A tryptophan on a loop is the most distinctive residue of this site, which lies on a VOC domain-containing protein from Chloroflexota. The binder is a 65-residue minibinder with two helices joined by a loop. No design here has been made or tested; structures and binding outcomes alike are computed.

Target sequence: MVTNFAGIIIWTNNFPTLTSFYKKILYKIPYSEKTNFISFKKDSFRLGIGTHSKVHDSNQDPYRIMINLKVSNIYEEAQRFKEMGIIFIRTVEKEHWGGLICTFNDPDNNIIQLLQFPEI

Starting binder: DDDDDEDETLEEIERKLRRALRLFGRFLEYVRNNGNNEFGVSTEEPFEFFMEKIRQLLERRARRQ

The two are predicted to dock like this:
Amino acid sequence: MVTNFAGIIIWTNNFPTLTSFYKKILYKIPYSEKTNFISFKKDSFRLGIGTHSKVHDSNQDPYRIMINLKVSNIYEEAQRFKEMGIIFIRTVEKEHWGGLICTFNDPDNNIIQLLQFPEI
Amino acid sequence: DDDDDEDETLEEIERKLRRALRLFGRFLEYVRNNGNNEFGVSTEEPFEFFMEKIRQLLERRARRQ
């Protein structure tokens, strides 16, 4: 029986660039850091990034899997990301239901979305 | 979760409740009209968010009456 979502691994052939990017956007000390693999942890869920010899290119079909990150202040984070040089696919916009969303790529062309629920 | 302010008026609670219901209605309309959110927001999490907010506001209103 499946008991939990343990995490996701992003395999890459661009390990130095991709890990530097995620350290900066998550603004967190990695849970684990090894020569060819790092991870970040929140509760029981882990985001891993590692080198894999069978990964040869950036993401060629980026809408297949998207990474959603909840944030406490999307305008503040979006500004910080602009200062890092991040180019947004979608700048901060309010959804019809009041959620705030913005979207950008990581260096491997994976799509990352920030999400903030409406204040009520 | 009891996050209310002793100074929160019935009018303030009613305003928040109307806003929560309006936004929840827009969310349900979005789900009905668009079976897919191109940017991948799960419908379960916003649904739970609105239901919990409305539940909390109804409880706060009842305490003021």
């Amino acid at each position: 029986m499946v008991t939990n979502f343990a995490g996701i691994i992003i395999w890459t052939n661009n390990f130095p660039t991709l890990t530097s990017f995620y350290k900066k956007i998550l603004y967190k000390i990695p849970y684990s850091e090894k020569t060819n693999f790092i991870s970040f942890k929140k509760d029981s869920f882990r985001l891993g990034i590692g080198t894999h010899s069978k990964v040869h290119d950036s993401n060629q079909d980026p809408y297949r899997i998207m990474i959603n990150l909840k944030v406490s202040n999307i305008y503040e984070e979006a500004q910080r990301f602009k200062e890092m040089g991040i180019i947004f696919i979608r700048t901060v916009e309010k959804e019809h239901w009041g959620g705030l969303i913005c979207t950008f790529n990581d260096p491997d062309n994976n799509i990352i979305q920030l999400l903030q629920f409406p204040e009520i | 979760d009891d996050d209310d302010d002793e100074d929160e008026t019935l009018e303030e609670i009613e305003r928040k409740l109307r806003r929560a219901l309006r936004l929840f209605g827009r969310f349900l309309e979005y789900v009905r009209n668009n079976g897919n959110n191109e940017f991948g927001v799960s419908t379960e999490e916003p649904f739970e968010f609105f239901m919990e907010k409305i539940r909390q506001l109804l409880e706060r209103r009842a305490r003021r009456q």

Each step mutates the parent sequence, meaning the best design so far, and is compared with it. The target residues discussed are numbered 63 and above, and lower numbers belong to the binder.

Would a binder with Lys16Ile and Val41Gly bind better or worse than the parent sequence? Far worse, by prediction. In the parent, Lys16 in the first helix rests against target Ile120, and Val41 in the loop against target Leu115. The variant cannot be placed reliably. Glycine removes a hydrophobic side chain and loosens the backbone, a plausible cost, though either mutation could be responsible.

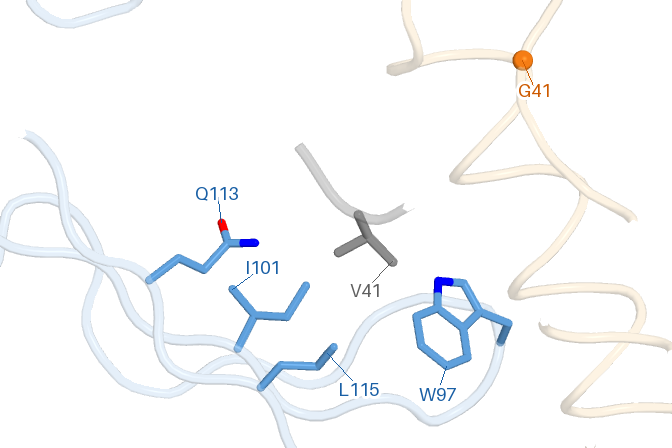
Val41Gly laid onto the earlier pose, with the old side chain gray, the new residue orange and target Trp97, Ile101, Gln113 and Leu115 blue. Throughout, dashed lines are the polar contacts of just the one model drawn; some don't hold up in repeat predictions, and the text doesn't count them.

How do Leu23Ile, Arg26Lys and Phe39Trp look for binding? Poor; predicted binding deteriorates. Leu23 lies against target Trp97 and Pro118, Arg26 against His96 and Trp97, and Phe39 against Arg90 and Thr103. Each replacement keeps the chemical class, yet no dependable pose emerges, suggesting that shape matters in at least one of these places.

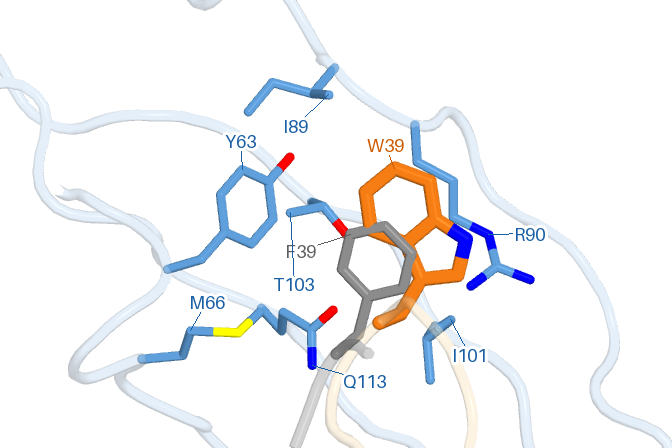
Phe39Trp with target residues including Tyr63, Ile89, Arg90 and Thr103.

Do Glu38Leu, Phe49Trp and Leu58Glu disrupt association with the target? No, predicted association is about the same, and the parent stays. Trp49 in the second helix covers target Phe117, Pro118 and Ile120, as phenylalanine did. Leu38 gives up the contact with target Tyr63, and position 58 stays outside the interface. Binder Arg19 gains Ile120 while Phe50 loses Pro118 and Ile120, so gains and losses may cancel.

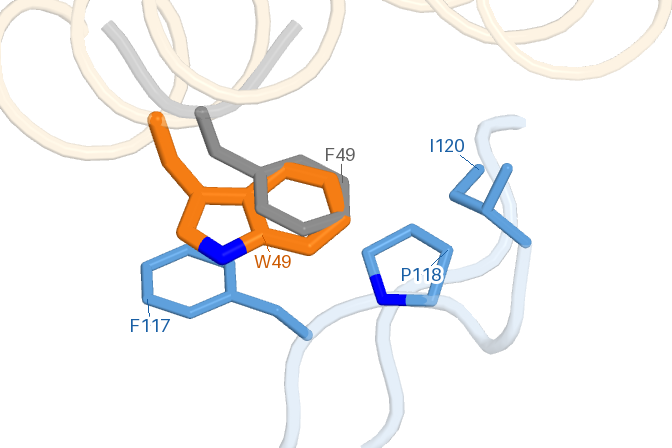
Phe49Trp with target Phe117, Pro118 and Ile120.

What is the verdict on Lys16Tyr, Glu29Gly and Pro46Val? Detrimental, in the prediction. The parent's Lys16 meets target Ile120, and Pro46 meets Trp97 and Phe117, but the variant's placement is uncertain. Glu29 has no lasting contact with the target, though glycine there could weaken the first helix. The effects cannot be separated.

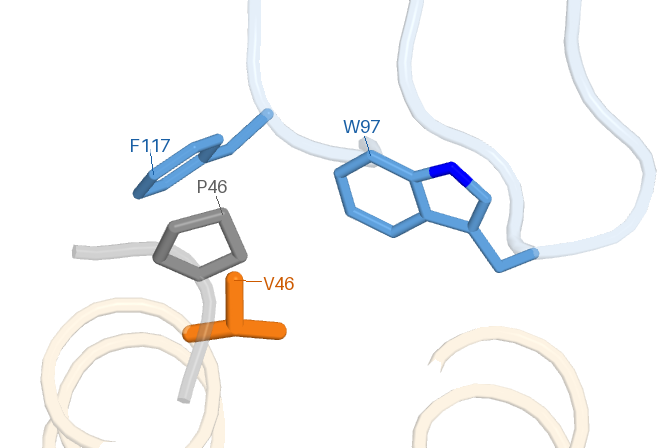
Pro46Val with target Trp97 and Phe117.

Is binding preserved, improved or reduced following Pro46Val, Phe49Trp and Glu52Asn? Improved, as modelled, and this becomes the parent sequence. Val46 keeps proline's contacts with target Trp97 and Phe117, and Trp49 keeps Phe117, Pro118 and Ile120. Asn52 stays clear of the target, and binder Phe50 loses Ile120. The larger indole ring may cover this hydrophobic patch more fully, but Phe49Trp brought no net gain with its earlier companions, so the credit belongs to the combination.

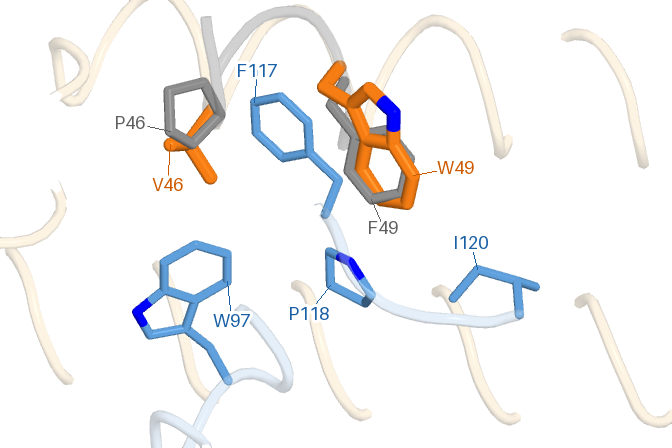
Phe49Trp and Pro46Val with target Trp97, Phe117, Pro118 and Ile120.

Does a variant carrying Arg26Lys, Phe27Tyr, Gly40Leu and Lys53Asp hold the target more or less tightly than the parent? Much less tightly; predicted binding drops sharply. In the parent, Arg26 lies along target His96 and Trp97, Phe27 touches Trp97, the Gly40 backbone hydrogen-bonds to Asn68, and Lys53 rests on Ile120. With all these altered and no trustworthy pose, the cause stays open.

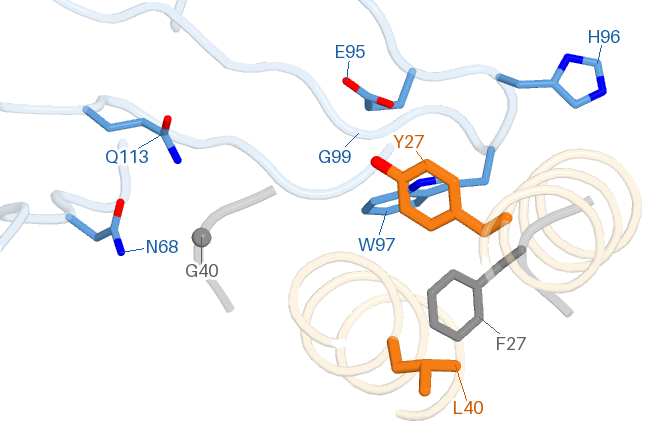
Gly40Leu and Phe27Tyr laid onto the earlier pose, with target residues including Asn68, Trp97 and Gln113.

How does the pair Lys16Ala and Phe27Tyr look? Very poor, with a large loss of predicted binding and no settled pose. Alanine shortens the side chain that reached target Ile120, and tyrosine adds a hydroxyl to the ring against Trp97. Phe27Tyr is shared with the previous step, hinting that a polar group fits badly there, although Lys16Ala may contribute.

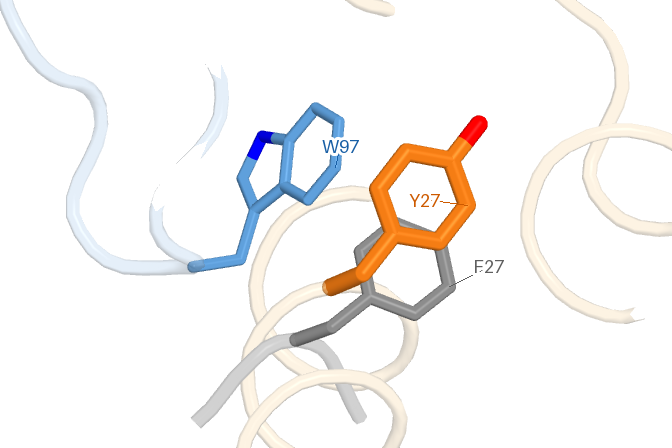
Phe27Tyr with target Trp97.

Do Arg19Lys, Leu23Asp, Phe27Lys and Phe50Arg disrupt association? Yes, predicted association is severely disrupted, and the binder finds no clear position. Leu23, Phe27 and Phe50 all lie against target Trp97, with Phe50 also touching Pro118. Charges here would probably be costly to bury. Arg19, which sits near the like-charged target Lys94 and hydrogen-bonds to the Glu119 backbone, undergoes a milder change.

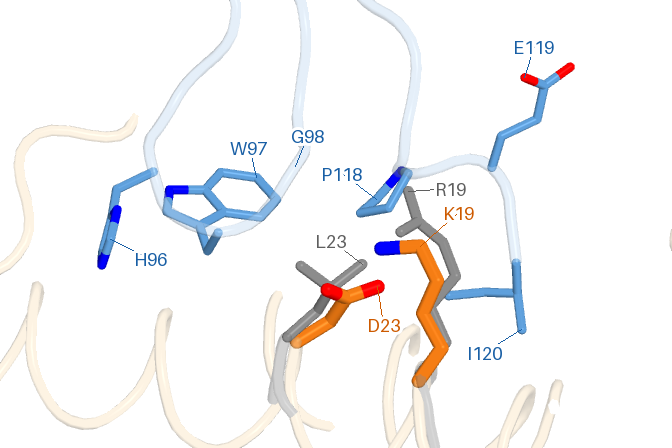
Leu23Asp and Arg19Lys laid onto the earlier pose, with target residues including Trp97, Pro118 and Glu119.

And the verdict on Arg26Tyr, Gly40Pro and Thr43Ile? Neutral by prediction, so the parent is kept. Tyr26 holds target His96 but loses Trp97. Pro40 touches Ile101 and trades the backbone hydrogen bond to Asn68 for one to Gln113, while binder Phe39 loses its own to Gln113. Position 43 remains uninvolved. The contacts look rearranged with little net benefit.

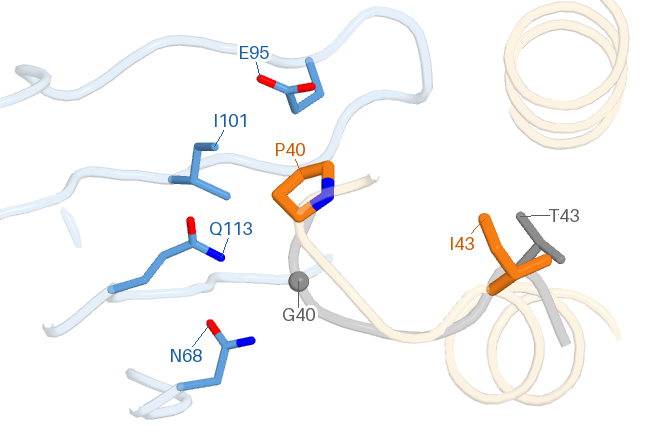
Gly40Pro and Thr43Ile with target Asn68, Glu95, Ile101 and Gln113.

Do Phe27Leu and Trp49Ile preserve, improve or reduce binding? They reduce predicted binding greatly, leaving the pose uncertain. Phe27 meets target Trp97 in the parent, and Trp49 spans Phe117, Pro118 and Ile120. Both replacements are hydrophobic but smaller, so at least one position seems to need the breadth of an aromatic ring.

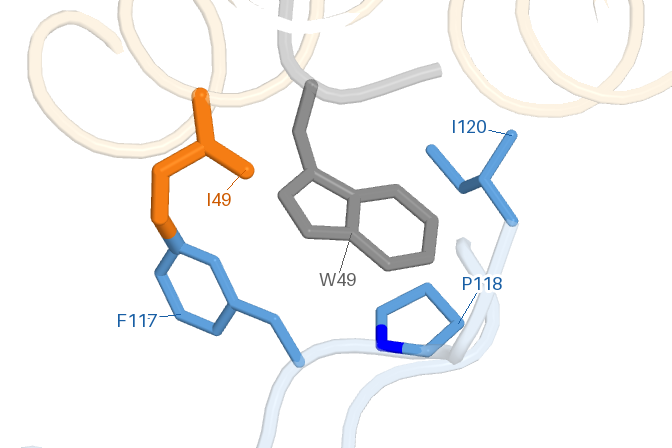
Trp49Ile with target Phe117, Pro118 and Ile120.

With Leu21Arg and Gly40Pro, does the binder fare better or worse? Better; predicted binding improves, and both mutations pass into the parent sequence. Position 21 in the first helix does not engage the target before or after. Pro40 again shifts the backbone hydrogen bond from target Asn68 to Gln113. Proline may stiffen the loop usefully, but it was also part of a neutral step, so Arg21 or the absence of those other mutations may matter.

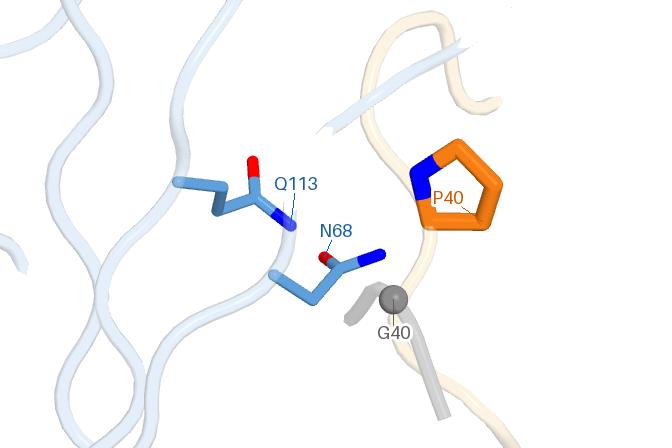
Gly40Pro with target Asn68 and Gln113.

How do Phe39Ser and Thr43Leu look for binding? Very poor; computed binding falls steeply. Phe39 now reaches from the loop to target Tyr63, Ile89, Thr103 and Ile111, and the small, polar serine keeps none of these contacts. Binder Phe50 also loses Pro118. Since position 43 is off the interface in both designs, losing the ring is the likelier cause.

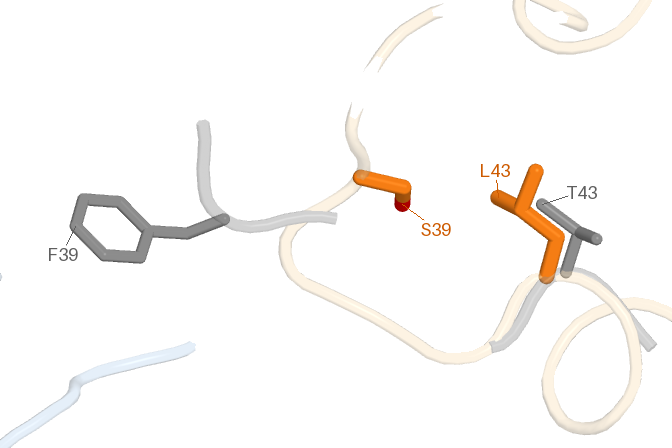
Phe39Ser and Thr43Leu, with the old binder laid onto the new pose and no target residue close enough to draw.

Do Leu23Ile and Glu38His disrupt association? Yes, heavily, according to the prediction, and no reliable pose remains. In the parent, Leu23 touches target Trp97, and Glu38 both rests against Tyr63 and hydrogen-bonds to it. Isoleucine branches closer to the backbone and may fit the tryptophan less well, while histidine may not reproduce glutamate's bond.

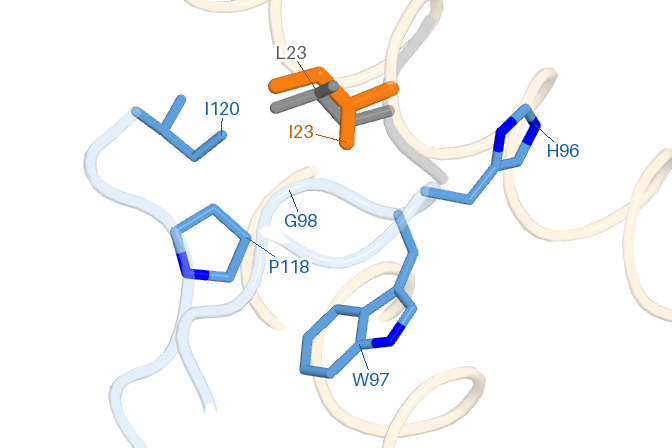
Leu23Ile with target residues including Trp97, Pro118 and Ile120.

What is the verdict on Asp5Asn, Ser42Asp, Leu58Glu and Arg61Leu? Beneficial for predicted binding, and all four are carried forward. Position 5 lies near the binder's N-terminus, 42 in the connecting loop, and 58 and 61 late in the second helix. None holds a contact with the target before or after, so the contacts do not explain the gain.

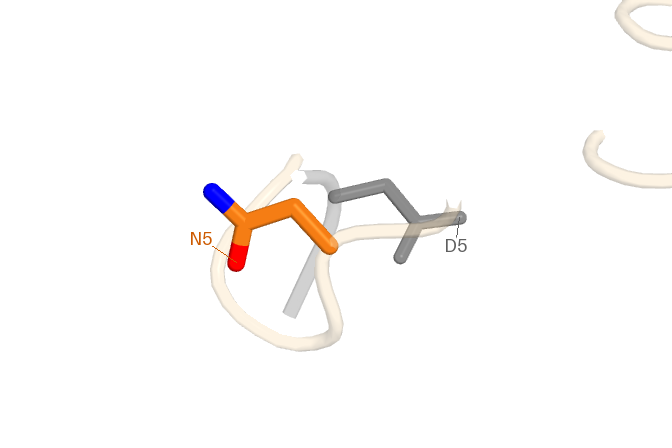
Asp5Asn, with no target residue close enough to draw.

Is binding preserved, improved or reduced by Ala20Ile, Tyr30Phe and Leu57Pro? Greatly reduced, as modelled. Ile20 still meets target Ile120, but position 30 moves from Trp97 to His96, and Pro57 loses leucine's faint contact with Ile120. Binder Arg26 loses its hydrogen bond to the His96 backbone, and Glu38 lets go of Tyr63. New loop contacts with Ile101 and Leu115 apparently do not compensate. Proline may also distort the second helix.

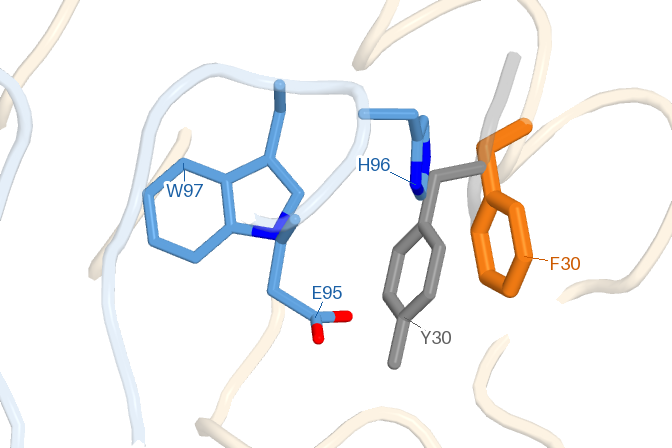
Tyr30Phe with target Glu95, His96 and Trp97.

Would Leu23Val, Arg26Asn, Phe27Leu and Glu45Arg give better or worse binding? Far worse, the prediction says. Val23 and Leu27 still touch target Trp97, but the shorter Asn26 loses both His96 and Trp97. Arg45 keeps Phe117 while replacing a salt bridge to target Lys70 with a meeting of positive charges, which is probably repulsive. Binder Tyr30 also leaves Trp97, and Glu38 leaves Tyr63.

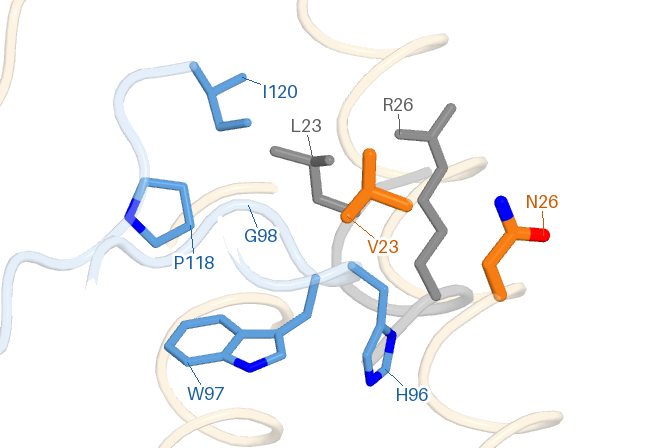
Leu23Val and Arg26Asn with target residues including His96, Trp97 and Pro118.

How do Leu23Val and Arg26Leu look together? Very poor; predicted binding deteriorates badly. Valine only grazes target Trp97 and Ile120, where leucine sat against Trp97. Leu26 still lies along His96 and Trp97 but cannot make arginine's hydrogen bond to the His96 backbone. Lost reach, the lost bond or both could account for the drop.

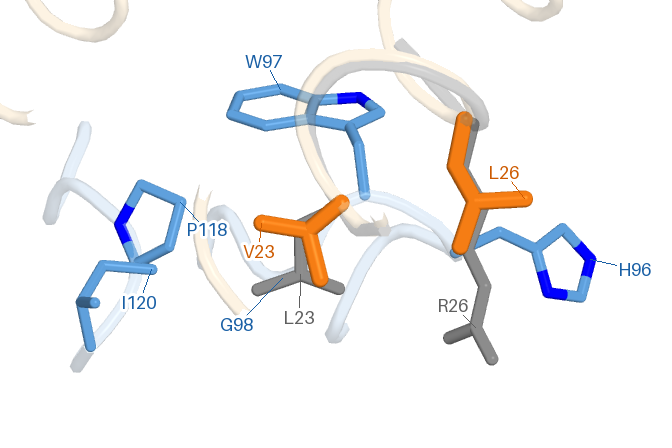
Arg26Leu and Leu23Val with target residues including His96, Trp97 and Ile120.

Do Glu38Leu and Thr43Ile disrupt association? Yes, predicted association suffers greatly. Leu38 neither touches nor hydrogen-bonds to target Tyr63, and position 43 stays off the interface. Binder Phe39 also loses Tyr63, Tyr30 loses Trp97, and Arg26 loses its bond to His96, despite new loop contacts with Ile101 and Leu115. Each mutation appeared earlier in a neutral step. Glu38 had no hydrogen bond to lose when first replaced, so its importance may depend on the surrounding design.

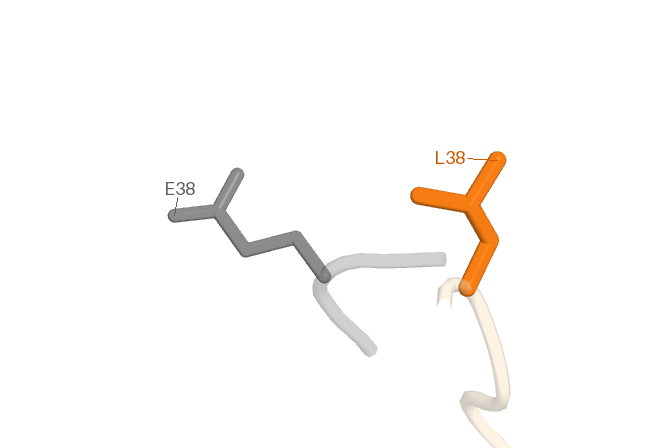
Glu38Leu, with the old binder laid onto the new pose and no target residue close enough to draw.

The best design overall comes from the step with Asp5Asn, Ser42Asp, Leu58Glu and Arg61Leu, and it also carries Leu21Arg, Gly40Pro, Pro46Val, Phe49Trp and Glu52Asn. It is predicted to bind far better than the starting binder, with a confidently modelled interface.

Final binder: DDDDNEDETLEEIERKLRRARRLFGRFLEYVRNNGNNEFPVDTEEVFEWFMNKIRQLEERLARRQ

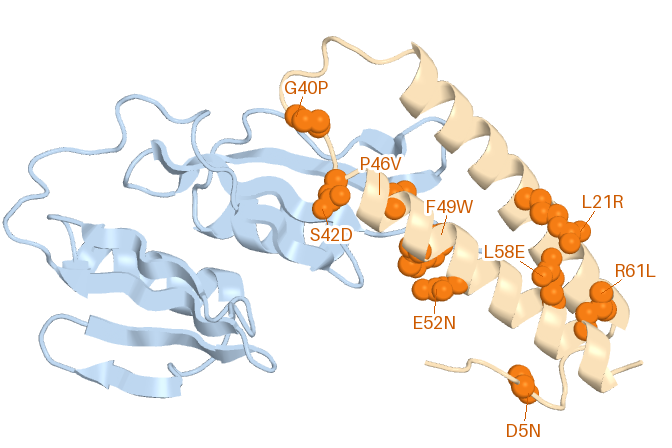
The whole final complex, with the target pale blue, the binder pale orange and side chains that differ from the start as orange spheres.

What does this target want from a binder? The predictions favor a close, largely hydrophobic enclosure of target Trp97, formed by binder Leu23, Phe27, Tyr30, Val41, Val46 and Phe50. Arg26 completes it with a long side chain that also hydrogen-bonds to the His96 backbone. Target Phe117, Pro118 and Ile120 suit a broad aromatic at position 49, tryptophan in the best design, with Lys16, Arg19, Ala20 and Lys53 gathered around Ile120.

In the binder's loop, the predictions favor phenylalanine at 39 against target Tyr63, Ile89, Thr103 and Ile111, and proline at 40 with its backbone bonded to Gln113. Glutamates suit position 38, beside target Tyr63, and position 45, opposite Lys70.

The predictions argue against charged or smaller side chains around Trp97, even modest substitutions at 23 and 27, loss of the ring at 39 or 49, a positive charge facing Lys70, and glycine or proline placed within the helices. Because mutations always came in groups, these preferences are inferred from combinations.